An arginine on a helix, with a valine immediately beside it, marks the site that an antibody Fv addresses on a DUF1858 domain-containing protein from Lactobacillales. All structures here are models, and every effect on binding is a computed estimate rather than a laboratory measurement. Residues are numbered sequentially along each chain, not by an antibody numbering scheme.

The target sequence is: MLDNRINIDQPVYKMIQDHPEILDVLVELGFEPLANPTLLQSVGRVTSLRQGAKIINKPLASIIENLEWNGYQIITNQDLTE

The starting Fv is: VH: QVQLQESGPGLVKPSETLSLTCTVSGGSISSDLEFWGWIRQPPGKGLEWIGSIAHDGFPNYNPSLKSRVTISVDTSKNQFSLKMNSMTAADTAVYYCARDGGIYSGSSGEFVGNAFDYWGQGTLVTVSS VL: QSALTQPPSVSGAPGQRVAISCTGSSANILVLLFVHWYQQLPRTAPKLLIYGNNNRPSGVPDRFSGSQSGTSASLVITGLQPEDEADYFCQSIDLSLASHVFGTGTKVTVL

Predicted starting complex, target first:
């Protein structure tokens, strides 16, 4: 069963481990370095999607909107308090 | 509290390999959010990151040292280790192990990256004939 | 590799304010993510002082604060005290290499 929840406050490496198909979507959104497996396994372990939006100078709201159009439900660490 | 303790020889001959072990207590080498790092400091000088390793064995190395450094982890012993080949007098330093821990903002829950939040006491390694 | 540049030393009298800069090179935008600061008292291991630009761990006095803007970060000590005499290092990540980079270090002297 595919879980479509994406936590934007966790490291991107963990997100892609849980949702391998999201990698291509993220690369198309401007996260081209993630296509490099070495960078994914290194930078991706210490960078969240929220941080990544700042790095590529793209509004987080825009990233979230595109992911929702791709069928994902976006959550944060604060959403997990319940 | 997580505690780290370095162990290994304090004296290494030129051209030989340094081998150090860090023993972790008060916590486990098990989280995807943590790396376990080695940092050195030559006497009277600054800090130089050598490398870090994840619990699954994926290492990251300082590019300037990568050709002669190997870091490994043994989760069953709760230890990680450093081997550094071809030691020279320039490698004389205090060697620290440290936890490279994932840190979240308490107010927003935002992941704010990794920082060295727990350090060992350090061990002086002298390279001399 | 990439360097984070700090002044070699700063000094101030007790009660004064000192600031320590930490500047990344234009070739590597290290300081834009999160800058951490460490205090190293004589003959001791470094201790995490400020994380994520401006957060204090429990036990760190509020006279220590951090800030970040552009490719530069700053550690500020207000109400300088004799026990603040130490070496201070910034640290960030070179994203191109997933490599931790320490600053060159600043010795704070209390006059």
């Amino acid at each position: 069963m595919l879980d479509n929840r994406i936590n934007i406050d966790q490291p991107v490496y963990k997100m892609i481990q849980d949702h391998p198909e999201i990698l291509d979507v993220l690369v198309e959104l401007g996260f081209e370095p993630l296509a490099n497996p070495t960078l994914l396994q290194s930078v991706g372990r210490v960078t969240s999607l929220r941080q990544g939006a700042k790095i590529i100078n793209k509004p987080l709201a825009s990233i979230i909107e595109n992911l929702e159009w791709n069928g994902y439900q976006i959550i944060t660490n604060q959403d997990l308090t319940e | 509290q997580v505690q780290l303790q370095e162990s290994g020889p304090g004296l290494v001959k030129p051209s030989e390999t340094l081998s150090l072990t860090c023993t972790v207590s008060g916590g486990s080498i098990s989280s995807d959010l943590e790396f376990w790092g080695w940092i050195r400091q030559p006497p009277g000088k600054g800090l130089e990151w050598i490398g870090s390793i994840a619990h699954d064995g994926f290492p990251n190395y300082n590019p300037s040292l990568k050709s002669r450094v190997t870091i490994s982890v043994d989760t069953s012993k709760n230890q990680f280790s450093l081997k550094m080949n071809s030691m020279t007098a320039a490698d004389t330093a205090v060697y620290y192990c440290a936890r490279d821990g994932g840190i979240y903002s308490g107010s927003s829950g935002e992941f704010v990256g990794n920082a060295f939040d727990y350090w060992g006491q350090g061990t002086l390694v002298t390279v001399s004939s | 590799q990439s360097a984070l540049t700090q002044p070699p030393s700063v000094s101030g009298a007790p009660g004064q304010r000192v600031a320590i800069s930490c500047t990344g090179s234009s070739a590597n935008i290290l300081v834009l993510l999160f800058v951490h600061w460490y205090q190293q008292l004589p003959r001791t291991a470094p201790k995490l002082l400020i994380y994520g630009n401006n957060n204090r761990p429990s036990g760190v006095p509020d006279r220590f604060s951090g800030s970040q803007s552009g490719t530069s970060a700053s550690l500020v000590i207000t109400g300088l005290q004799p026990e603040d005499e130490a070496d201070y290092f910034c640290q960030s990540i070179d994203l191109s290499l997933a490599s931790h980079v320490f600053g060159t270090g600043t010795k704070v002297t209390v006059l």

In the starting model, heavy-chain Asp56 forms a salt bridge with target Arg45, against which heavy-chain Phe35 and Phe58 also pack. Target Val46 meets heavy-chain Phe35, Phe111 and Asn114 and light-chain Ile93, while CDR-L1 reaches target Gln51 and Ile55. Each candidate is made from, and compared with, the best design so far, called the incumbent.

Heavy-chain Gly109→Arg, in CDR-H3, leaves predicted binding unchanged. The glycine backbone hydrogen-bonds to target Asn77, whereas the arginine packs against target Thr81. One peripheral contact seems to substitute for another, and the starting design remains the incumbent.

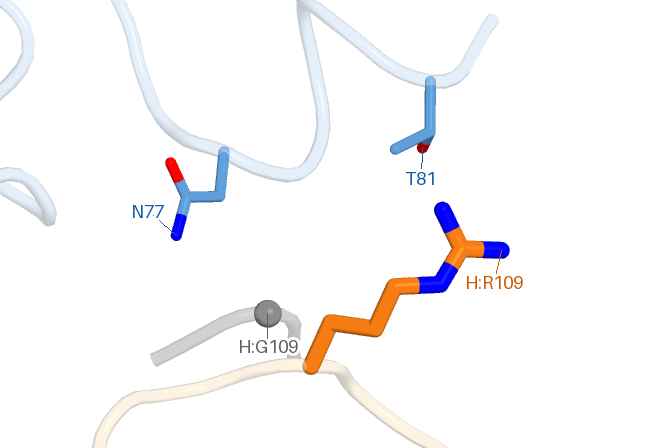
Heavy-chain Gly109→Arg is shown with target Asn77 and Thr81, with the old residue in gray, the new in orange and the target's residues in blue. These views use one predicted model apiece and draw its polar contacts as dashes; the text goes by what most predictions agree on, which may be fewer bonds.

Heavy-chain Asp32→Ser, in CDR-H1, is neither favored nor disfavored by the calculation. The aspartate only grazes target Gln17, and the serine is similarly marginal against target Lys14. The charge apparently contributes little in this pose, and the edit is not kept.

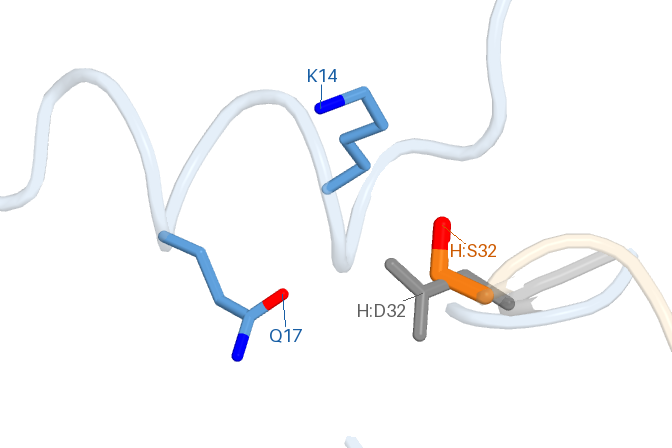
Heavy-chain Asp32→Ser is shown with target Lys14 and Gln17.

With heavy-chain Asp32→Tyr + Tyr104→Leu, the modelled interface deteriorates. Position 32 gains a bulky ring near target Gln17, while CDR-H3 loses the ring that packs on target Asn77. The candidate cannot be placed reliably on the target, so its new contacts are unknown and neither edit can be singled out. Both are dropped.

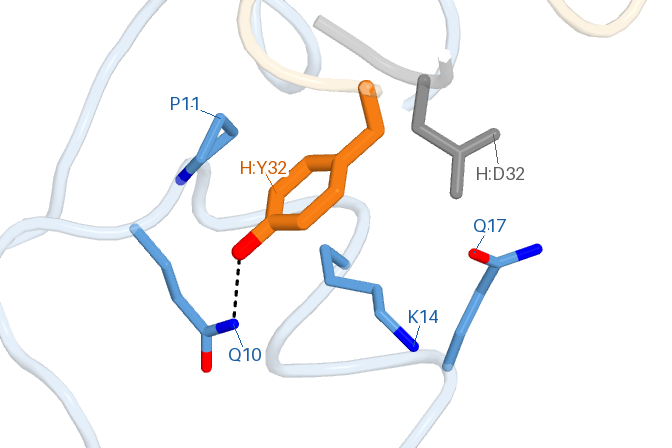
Heavy-chain Asp32→Tyr is shown with target Gln10, Pro11, Lys14 and Gln17.

Light-chain Phe34→Gly + Ser96→Phe leaves predicted affinity about where it was. Glycine gives up the packing of CDR-L1 against target Gln51, and position 96 in CDR-L3 makes no persistent contact with either side chain. The Phe34 ring therefore seems dispensable in this pose, although compensation between the edits cannot be excluded. The incumbent stands.

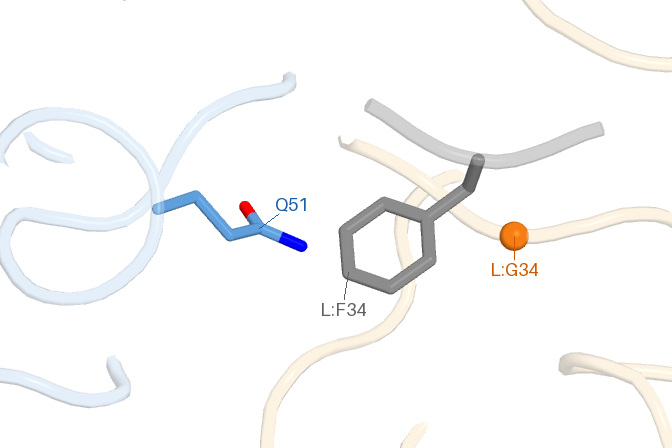
Light-chain Phe34→Gly is shown with target Gln51.

Heavy-chain Asp32→Phe + Phe111→Tyr gives a poorer predicted binder and is discarded. In the incumbent, Phe111 packs on target Pro11 and Val46 and hydrogen-bonds through its backbone to target Gln51. A hydroxyl may be hard to accommodate among those nonpolar neighbours, but a ring at position 32 is also common to both unfavorable candidates so far. No dependable pose emerges to distinguish these explanations.

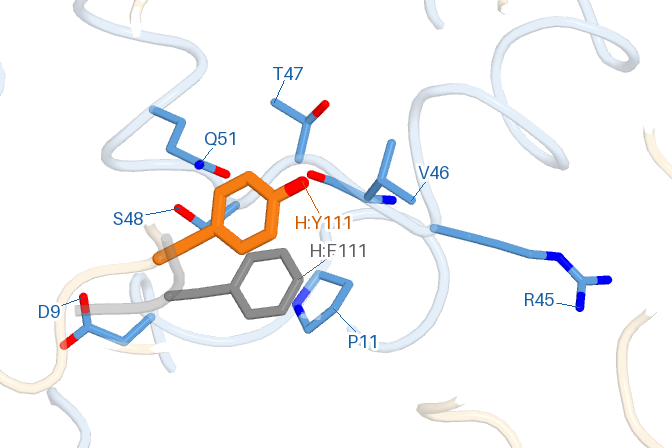
Heavy-chain Phe111→Tyr, laid onto the earlier design's pose, is shown with target Asp9, Pro11, Arg45, Val46, Thr47, Ser48 and Gln51.

Predicted binding is reduced by heavy-chain Asp56→Asn + Val112→Ala. Asparagine preserves the shape of the CDR-H2 aspartate but lacks the charge needed for a salt bridge with target Arg45, whereas Val112 only brushes target Gln51. The lost charge is the likelier cause, though the edits are not separated and the candidate's placement is uncertain. Neither is retained.

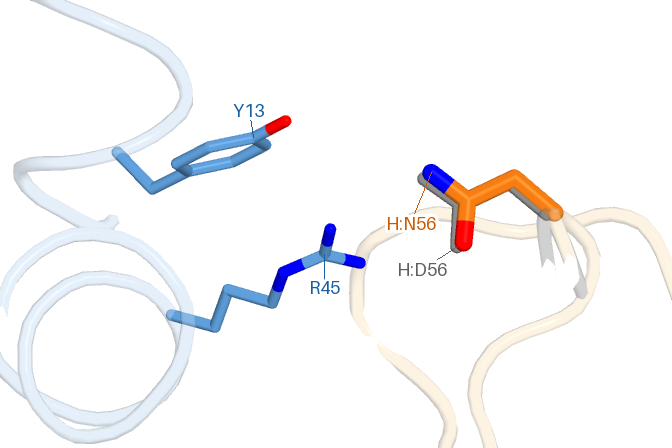
Heavy-chain Asp56→Asn, laid onto the earlier design's pose, is shown with target Tyr13 and Arg45.

Heavy-chain Tyr104→Ser + Glu110→Asn is disfavored by the calculation. In the incumbent these CDR-H3 residues pack on target Asn77 and Arg50, respectively, and the candidate's own geometry is unresolved. Losing a broad ring or losing an acid near a basic patch could each account for the result, and the pair is set aside.

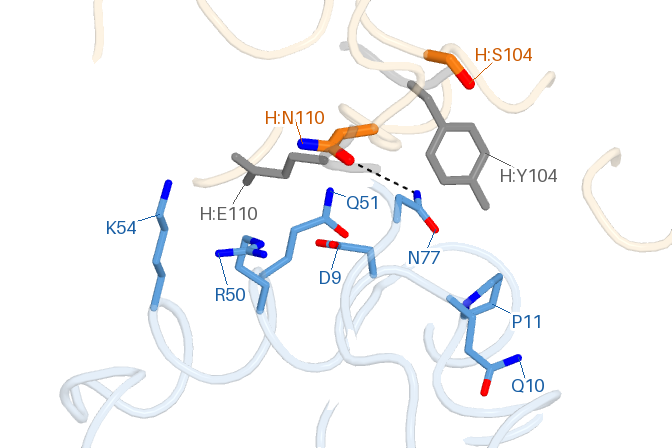
Heavy-chain Tyr104→Ser + Glu110→Asn is shown with target Asp9, Gln10, Pro11, Arg50, Gln51, Lys54 and Asn77.

Light-chain Ser96→Glu makes no appreciable difference to predicted binding. Neither side chain holds a contact with the target, so the added charge presumably finds no partner. The starting design is still the incumbent.

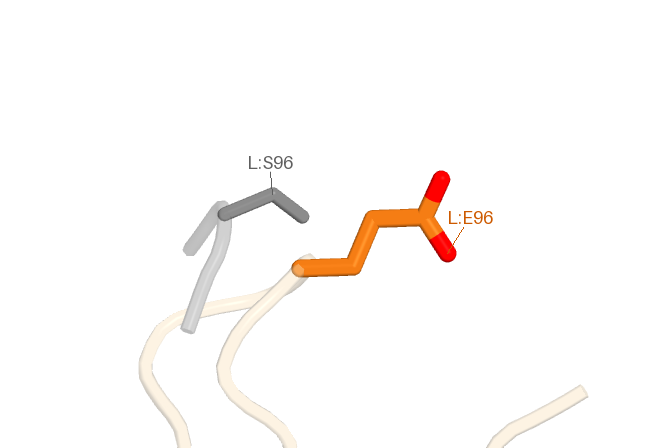
Light-chain Ser96→Glu is shown with no target residue close enough to draw.

Heavy-chain Glu110→Asp + Val112→Leu is expected to enhance affinity greatly. Where the glutamate packed on target Arg50, the shorter aspartate packs on target Lys54 and forms a salt bridge with it. Leu112 loses even the valine's faint contact with target Gln51.

The pose also shifts. Heavy-chain Asp32 gains a salt bridge to target Arg45, heavy-chain Leu33 moves from target Pro11 to Val46, and heavy-chain Asn60 reaches target Thr38. Heavy-chain Gly109 loses its hydrogen bond to target Asn77, and heavy-chain Asn114 loosens from target Val46. The new charge pairing is a plausible source of the gain, but Leu112 could help by reshaping the loop. Both edits pass into the new incumbent.

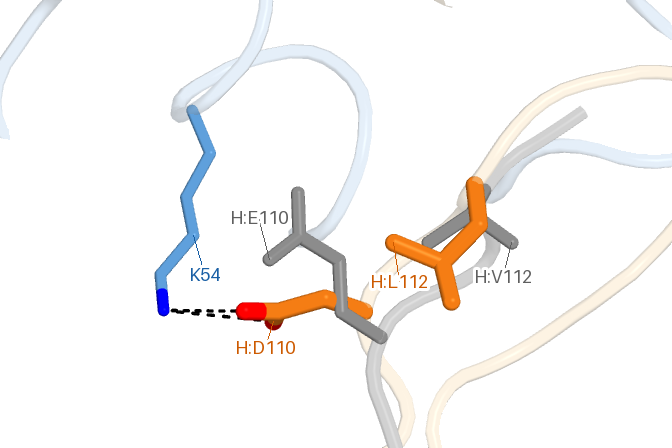
Heavy-chain Glu110→Asp + Val112→Leu is shown with target Lys54, the old binder laid onto the new pose.

After heavy-chain Ser105→Asp, predicted binding is unchanged. This CDR-H3 position has no lasting target contact before or after, suggesting that an acid is of little use without a base within reach. The edit is not adopted.

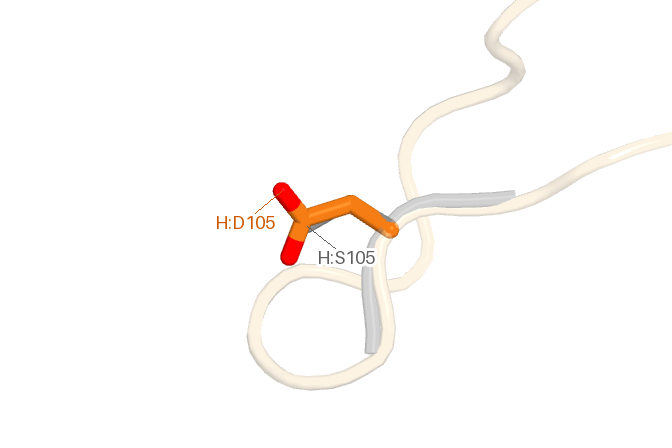
Heavy-chain Ser105→Asp is shown with no target residue close enough to draw.

With heavy-chain Gly102→Ala, the modelled interface improves. The glycine in CDR-H3 scarcely reaches target Val46, whereas the alanine packs against it. The methyl group probably fills a small nonpolar gap and may also restrain the loop. The gain comes although heavy-chain Asp32 loses its salt bridge to target Arg45, and heavy-chain Leu33 and Tyr104 no longer pack on target Val46. This candidate becomes the incumbent.

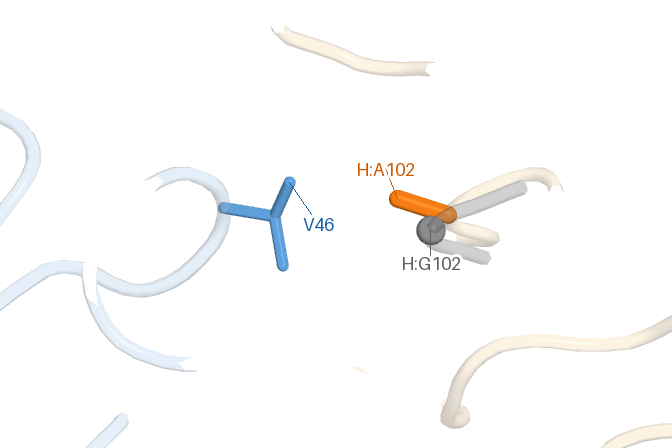
Heavy-chain Gly102→Ala is shown with target Val46.

Heavy-chain Phe35→Asn yields a much poorer predicted binder. The CDR-H1 ring lies across target Ser42, Arg45 and Val46, at the centre of the site, and the asparagine variant has no well-defined binding mode. A small polar amide presumably cannot cover the valine and the arginine's aliphatic stem as a ring does. Phe35 stays.

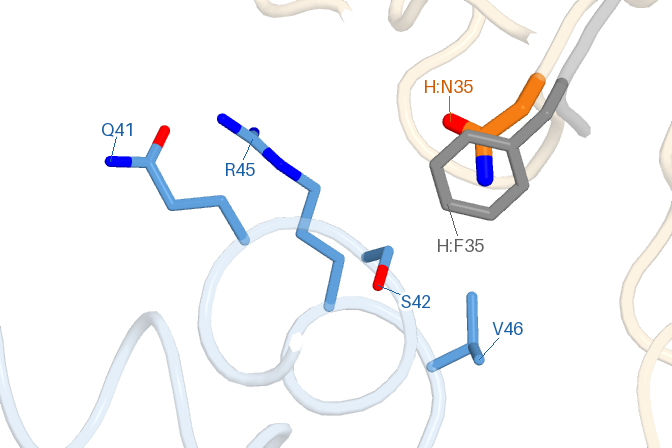
Heavy-chain Phe35→Asn is shown with target Gln41, Ser42, Arg45 and Val46.

Heavy-chain Asp56→Tyr is strongly disfavored by the calculation. It removes the carboxylate that pairs with target Arg45, and no trustworthy pose remains. The ring's bulk may add to the penalty, but tyrosine and the earlier asparagine both lack the negative charge, which is the simplest explanation covering the two. Asp56 is retained.

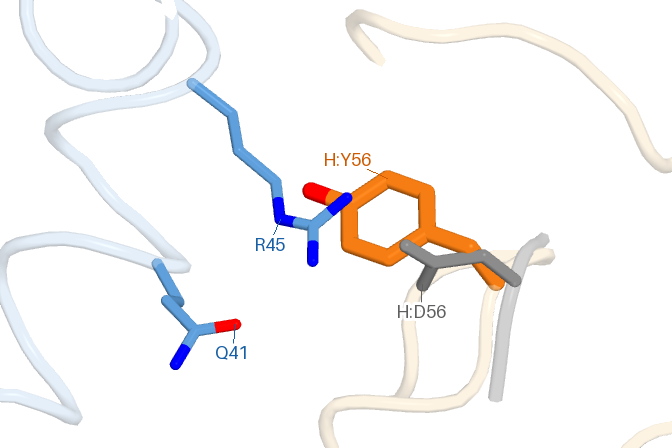
Heavy-chain Asp56→Tyr, laid onto the earlier design's pose, is shown with target Gln41 and Arg45.

Predicted binding is improved by heavy-chain Asn114→Leu. In the incumbent this CDR-H3 asparagine makes only glancing contact with target Val46, while the leucine packs on it. A hydrocarbon of similar size likely suits the valine better than an amide, which is costly to strip of water. The edit is carried forward into a new incumbent.

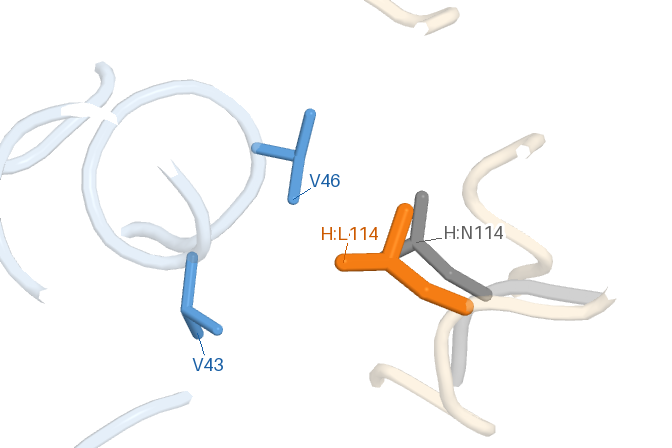
Heavy-chain Asn114→Leu is shown with target Val43 and Val46.

Heavy-chain Tyr104→Gly is expected to reduce affinity. The tyrosine now hydrogen-bonds to the backbone of target Val46 and packs on target Gln51, and glycine does neither. Heavy-chain Gly106 gains a backbone hydrogen bond to target Gln51, and heavy-chain Ser107 reaches target Asp9 and Pro11, but heavy-chain Asp110 stops packing on target Lys54. These new contacts apparently cannot replace the tyrosine, a reading consistent with the earlier paired edits to leucine and serine. The incumbent is kept.

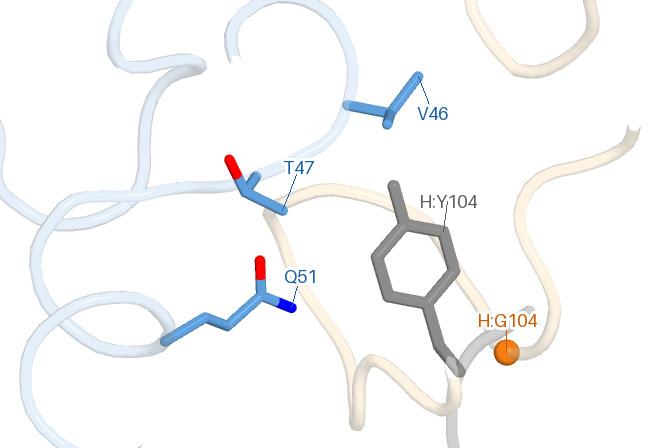
Heavy-chain Tyr104→Gly is shown with target Val46, Thr47 and Gln51.

Light-chain Ile93→Leu + Ser96→Asn is about as good a predicted binder as the incumbent. Either isomer at position 93 lies at the limit of contact with target Val43. Position 96 now hydrogen-bonds to target Asn36 through its backbone, which probably explains why the side chain matters little. Neither edit is kept.

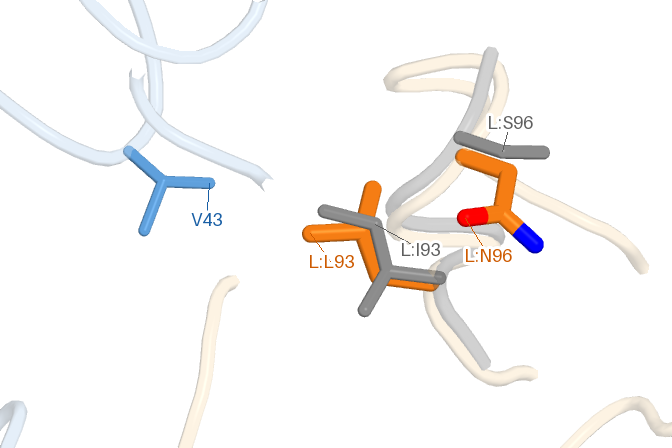
Light-chain Ile93→Leu + Ser96→Asn is shown with target Val43.

The best design overall carries heavy-chain Gly102→Ala + Glu110→Asp + Val112→Leu + Asn114→Leu, all in CDR-H3. Its interface is modelled with confidence, and its predicted binding is far better than that of the starting Fv.

Its sequence is: VH: QVQLQESGPGLVKPSETLSLTCTVSGGSISSDLEFWGWIRQPPGKGLEWIGSIAHDGFPNYNPSLKSRVTISVDTSKNQFSLKMNSMTAADTAVYYCARDGAIYSGSSGDFLGLAFDYWGQGTLVTVSS VL: QSALTQPPSVSGAPGQRVAISCTGSSANILVLLFVHWYQQLPRTAPKLLIYGNNNRPSGVPDRFSGSQSGTSASLVITGLQPEDEADYFCQSIDLSLASHVFGTGTKVTVL

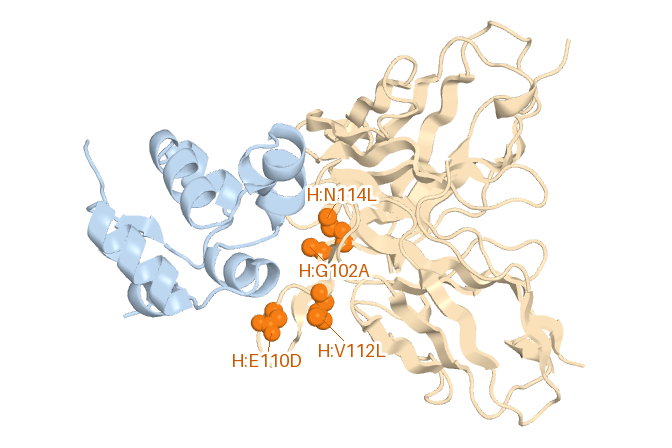
The final complex is shown with the target in pale blue, the binder in pale orange and the side chains that differ from the start as orange spheres.

Against this target, the predictions favor a nonpolar enclosure for target Val46, flanked by acids that meet target Arg45 and Lys54. The enclosure uses aromatic rings at heavy-chain positions 35 and 111, a methyl at 102 and a leucine at 114. Heavy-chain Asp56 serves the arginine, and heavy-chain Asp110 serves the lysine, although its benefit is seen only together with heavy-chain Leu112. Heavy-chain Tyr104 supplies both a ring for target Gln51 and a hydrogen bond to the target backbone. The light chain borders target Asn36, Thr38, Leu39 and Ile55 and tolerates the edits tried there.

The calculations argue against removing the charge at heavy-chain 56, placing a small polar residue at heavy-chain 35 or shrinking heavy-chain 104. With less certainty, they also discourage rings at heavy-chain 32 and a hydroxyl on heavy-chain Phe111. Charges added without a partner on the target bring no predicted gain.